Side chains at the interface of a nanobody and a phage tail assembly chaperone

A tyrosine on a short loop marked one edge of an otherwise largely helical binding site, where aliphatic side chains lay among charged ones. The target was the phage tail assembly chaperone protein (E, or 41 or 14) from Chitinophaga, and the binder was a 119-residue nanobody.

Target sequence: MNEGTNEKKMPLRSVSVRIGNNDYTINYPNTGQLIDIDVLKAQFSGGNYEKLKYSYDAGFLRSAVTIDAVATLNVLLPQLREDLTVKSLFALDRDKMEMVLQAYISTVVPWFEEWDKLLAVPNDKQP

Starting nanobody: QVQLQESGGGLVQPGGSLRLSCAASGFELDFVVLSWVRQAPGEGREWVSSILTYADPTYYADSVKGRFTIARDNVKNTLYLLMDSLKSDDTAVYYCARRPILAREPDSWGQGTQVTVSS

Backbone model:
Amino acid sequence: MNEGTNEKKMPLRSVSVRIGNNDYTINYPNTGQLIDIDVLKAQFSGGNYEKLKYSYDAGFLRSAVTIDAVATLNVLLPQLREDLTVKSLFALDRDKMEMVLQAYISTVVPWFEEWDKLLAVPNDKQP
Amino acid sequence: QVQLQESGGGLVQPGGSLRLSCAASGFELDFVVLSWVRQAPGEGREWVSSILTYADPTYYADSVKGRFTIARDNVKNTLYLLMDSLKSDDTAVYYCARRPILAREPDSWGQGTQVTVSS
């Protein structure tokens, strides 16, 4: 475990994710992209994103994860829709959406968690 | 409402084994991170092991790798921690926790079960 000495490992500023037969490079979003992602989450969820995200129902949790993935990928990987031959990632059949979600959850979600941990207020060492 | 209830703790000799259980109710086990976290007296909480209930990858702290196994049973809605080769350093209260996969922190904790490894 790294101590609180500012020797933290920095998360990668980009990550490679494999979706279908293609490898994509995604850069960590800038401020404008973060805002755009948040706006899309609100739009796609009809303002219910936080309710879905903290649900105790697996179907609602799946919906929250799907909305998070589509909002994020629309902003960070806009060419994905064309590569998957859809006008909207929500139009993907269940099996193709599962393929997208598996890639997103295994690579992008942990990567964003590394950034979130870095940006959170650090715990000071206890005496 | 989500409820987590640990059981299976007790007194065991070094080198012994225990199986902890965490019965879950009020939610299905999919699309969450289920974790075991322990706290020894006078110490902060220490993460022990997690399972991501999407494709079920498992993760372990270095201090328990090779000795502990996390598993789940979706039919019984139960999380397990199989602990082998127990050491005195494993003495702690063990908690299970649920975190929705996109959440920053756990939103549900059990009451804890005491594990005491007495030399």

All structures and outcomes were computed, and none was tested by experiment. Numbering runs sequentially along each chain, without an antibody scheme.

The loop tyrosine, target Y56, lay against binder V2 and R98. In the binder's CDR1, F31 rested on target L61 and R62. In CDR2, Y54 touched target E98, Q102 and I105 and hydrogen-bonded to E98. In CDR3, R99 formed a salt bridge with target E113, while L102 sat among target Y49, K53, V65, D68 and V109. This design was the first running best, and all substitutions were in the binder.

The first candidate, F31W+Y54F, gave a large predicted loss. It enlarged the CDR1 ring and removed the CDR2 hydroxyl, but no reliable pose emerged to show which change mattered.

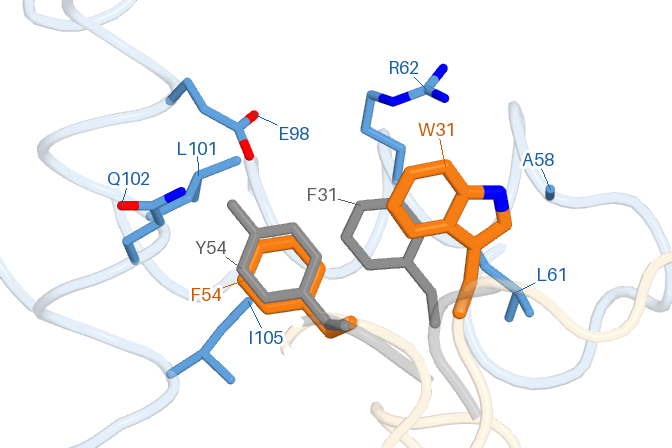
F31W+Y54F overlaid on the earlier pose near target L61, R62, E98 and I105, with old side chains gray, new ones orange and target residues blue. Here and below, any dashes link polar atoms that lie close in one sampled model; the text goes by what most predictions agree on, which may be fewer bonds.

F27Y left the prediction essentially unchanged. The CDR1 ring went from grazing target Y56 to resting against it, which was not enough to displace the running best.

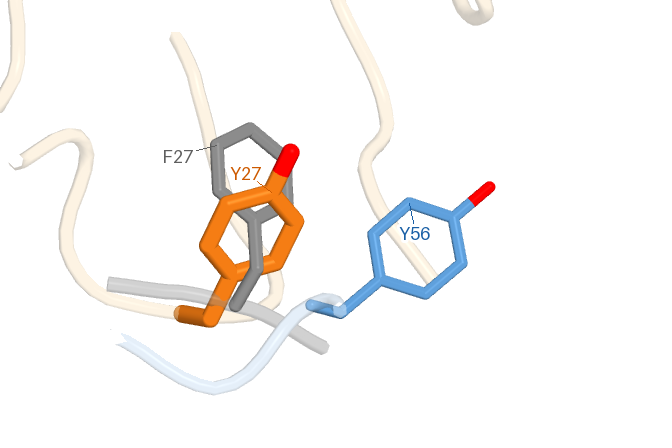
F27Y beside target Y56.

A103W+D107V brought a large predicted loss. In CDR3, A103 had lain against target Y54, and D107 had brushed target Y54 and Y56. Tryptophan may have been too bulky for the alanine's place, though the candidate could not be positioned well enough to tell.

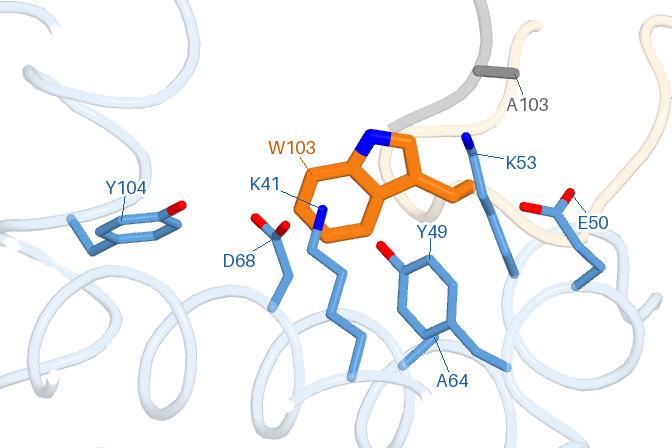
A103W overlaid on the earlier pose near target Y49, K53, A64 and D68.

With Y54P+I101L came a predicted loss. Proline removed the CDR2 ring from target E98, Q102 and I105, while leucine reshaped a CDR3 side chain that had only skimmed the target. The resulting pose was uncertain, and the two effects could not be separated.

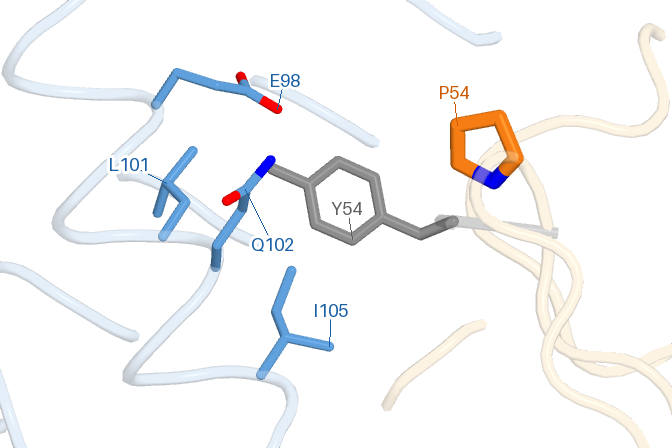
Y54P overlaid on the earlier pose near target E98, Q102 and I105.

P57V produced a predicted gain. The CDR2 proline had made no lasting contact, whereas valine reached target S106. Binder F31, W47 and L52 also picked up target V65, M1 and P110, respectively, so releasing the proline's backbone constraint may have let the nanobody settle more closely. This candidate became the running best.

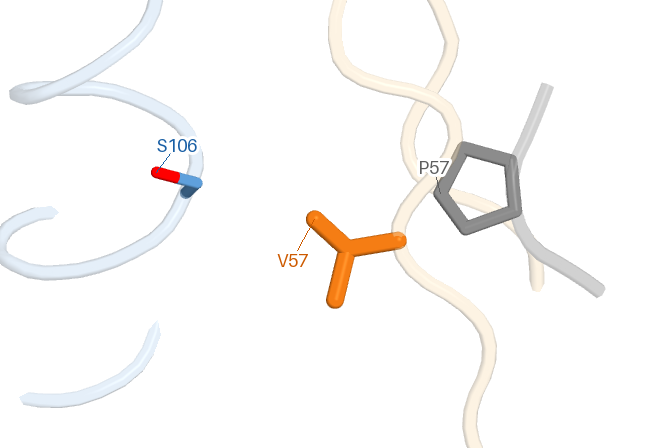
P57V beside target S106.

A55W led to a predicted loss. The CDR2 alanine had fitted against target I105 and S106; tryptophan covered target L101, Q102 and I105 and hydrogen-bonded to E98. Meanwhile binder F31 traded target V65 and I105 for A58, suggesting that the big ring made its contacts at a neighbor's expense.

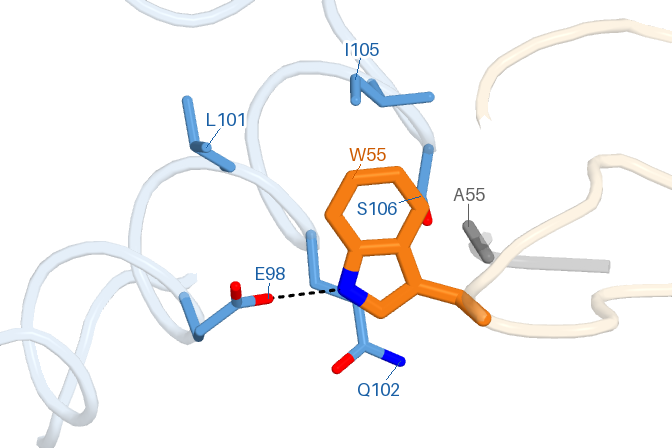
A55W among target E98, L101, Q102, I105 and S106.

For P100F, the result was a predicted loss. This CDR3 proline had touched target L61, and phenylalanine added K53, A64 and V65. The pose shifted, however, parting binder L52 from target P110 and binder A55 from target S106. Making room for the ring apparently disturbed CDR2.

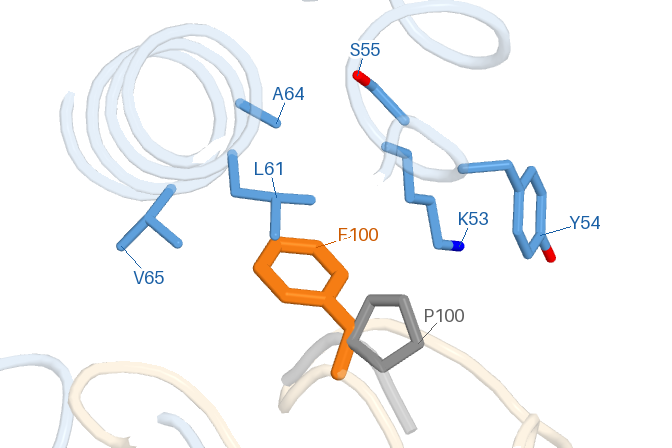
P100F among target K53, L61, A64 and V65.

T53E+S108V caused a large predicted loss. T53 in CDR2 had been in marginal contact with target I105, as had S108 in CDR3 with target Y56. Those light contacts did not explain the result, and the candidate had no dependable pose.

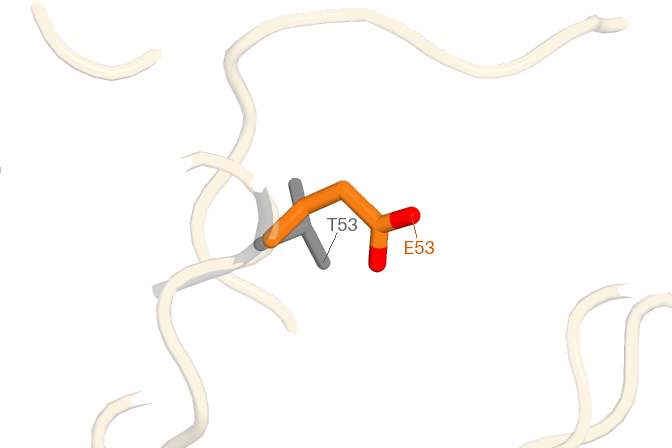
T53E overlaid on the earlier pose, with no target residue close enough to draw.

Y54P+R104K came out as a large predicted loss. The CDR3 arginine had only grazed target D116, and lysine kept its charge, while proline again stripped CDR2 of its aromatic ring. Proline was the likelier cause, but it was not tried alone and the complex could not be modelled with confidence.

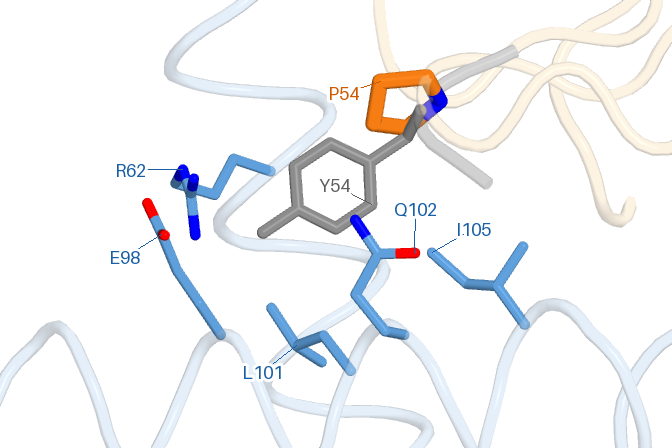
Y54P overlaid on the earlier pose near target R62, E98, Q102 and I105.

A55I+R99Y resulted in a large predicted loss. It put a branched side chain where alanine had met target I105 and S106, and removed the positive charge paired with target E113. Crowding or the missing salt bridge could have been responsible; no trustworthy pose distinguished them.

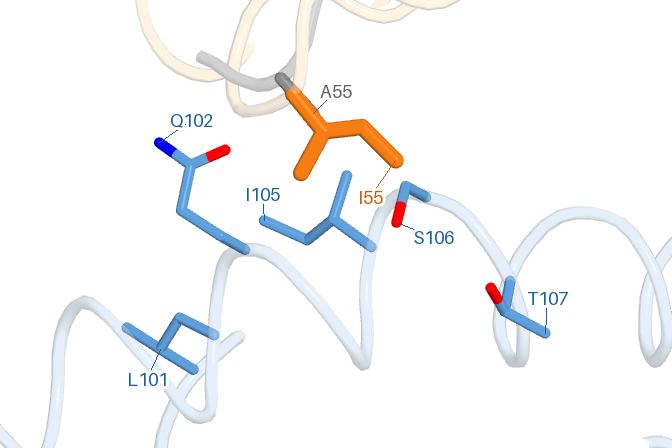
A55I overlaid on the earlier pose near target Q102, I105 and S106.

E28D+L52K registered a predicted loss. The shorter CDR1 acid still touched target A58. In CDR2, lysine exchanged leucine's contacts with target I105 and P110 for a salt bridge to E113, and binder Y54 came away from target L101 and Q102. An exposed charge pair probably did not repay the lost packing.

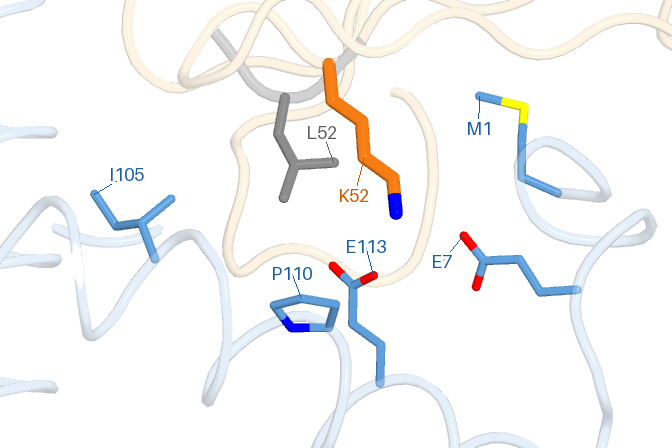
L52K near target I105, P110 and E113.

I101L+P106Y delivered a large predicted gain. Both positions lay in CDR3. Leucine kept the isoleucine's contact with target I105 and added V65, while neither proline nor tyrosine at 106 touched the target consistently. Nearby, binder L102 gained target V109, and binder R104 formed a salt bridge with target D116. The whole loop seemed better seated, although neither substitution could be credited alone. Both joined P57V in the running best.

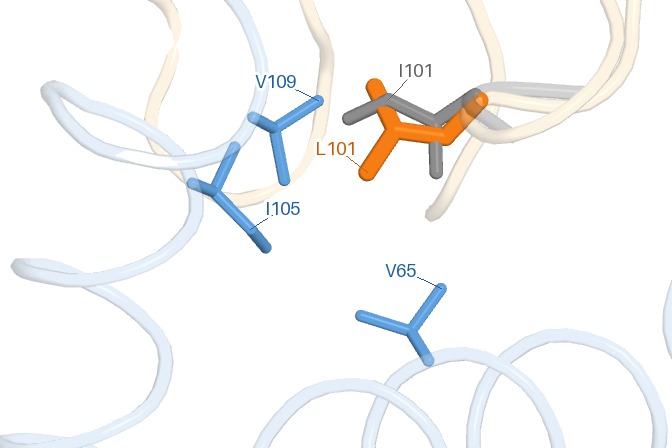
I101L beside target V65, I105 and V109.

Y54I showed a predicted loss. Tyrosine had lain across target E98, Q102 and I105, with a backbone hydrogen bond to Q102, whereas isoleucine scarcely reached Q102. The salt bridge from binder R104 to target D116 also disappeared. Hydrophobicity alone seemed insufficient here without the reach of a ring.

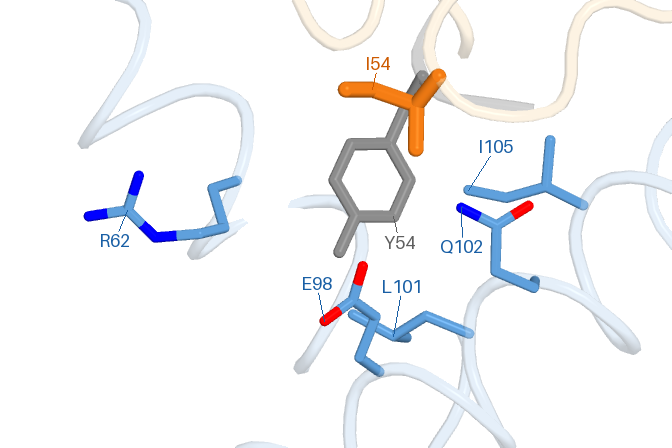
Y54I near target E98, Q102 and I105.

L52Y+Y54F yielded a predicted gain. Leucine had touched only target P110, but tyrosine spanned V109, P110 and E113 and hydrogen-bonded to E113. Unlike the earlier lysine, it engaged the acid while keeping nonpolar contact. Phenylalanine at 54 retained that position's packing and backbone hydrogen bond and added target L101, suggesting that the hydroxyl was dispensable. The pair entered the running best together.

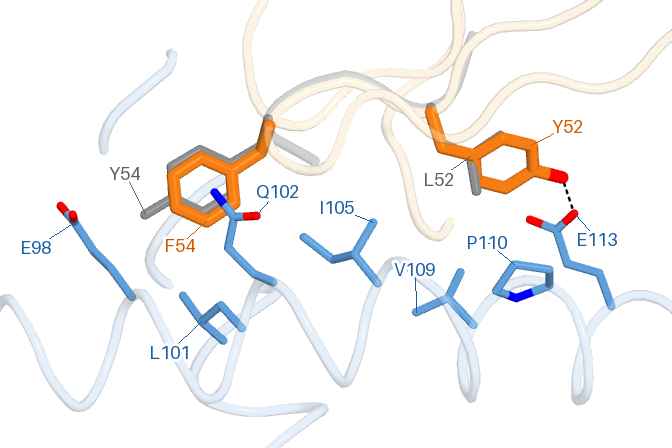
L52Y+Y54F along target E98, L101, Q102, I105, V109, P110 and E113.

F31L+Y52N ended in a large predicted loss. Leucine held target L61 and R62 but lacked the phenylalanine's contacts with target V65, L101 and I105. Asparagine gave up the tyrosine's packing and hydrogen bond, merely brushing target I105. Shrinking both side chains probably left too much nonpolar surface uncovered.

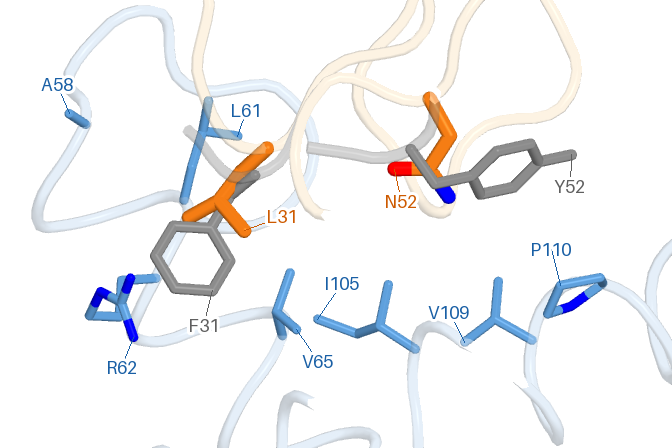
F31L+Y52N near target L61, R62, V65, I105 and P110.

From V32F+F54N came a predicted loss. In CDR1, phenylalanine firmed up the valine's faint contact with target L61, but binder P100 lost that same partner. Asparagine hydrogen-bonded to target E98 while surrendering the ring's broad packing, which again suggested that a polar contact was a poor replacement for an aromatic face.

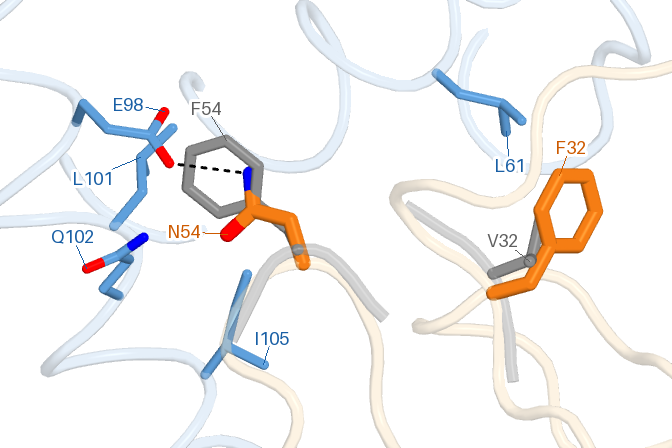
V32F+F54N near target L61, E98, Q102 and I105.

The best design overall was L52Y+Y54F+P57V+I101L+P106Y, a large predicted gain over the start. Its interface was modelled with confidence, and in it binder Y106 also reached target P127.

Final nanobody: QVQLQESGGGLVQPGGSLRLSCAASGFELDFVVLSWVRQAPGEGREWVSSIYTFADVTYYADSVKGRFTIARDNVKNTLYLLMDSLKSDDTAVYYCARRPLLAREYDSWGQGTQVTVSS

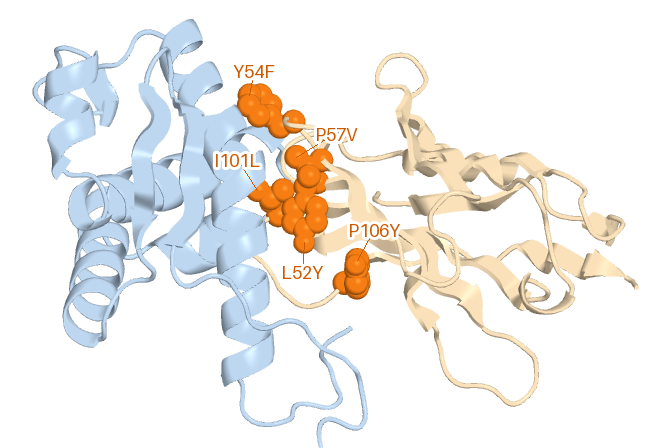
The final complex, with the target pale blue, the binder pale orange and side chains that differ from the start as orange spheres.

Against this target, the predictions favored aromatic side chains across the helices: binder F31 over target L61, V65 and I105, a phenylalanine or tyrosine at binder 54 beside target Q102, and binder Y52 covering target P110 while hydrogen-bonding to E113. They favored aliphatic side chains nearby, with binder L101 and L102 against target V65 and V109, and binder V57 against target S106. Binder R99 and R104 supplied positive charge opposite target E113 and D116.

The predictions disfavored large rings at binder 55 and 100, and every candidate that replaced a ring at binder 31, 52 or 54 with a nonaromatic side chain, though most of those carried a second substitution. Added contacts tended to bring a predicted gain only when the central packing survived around them.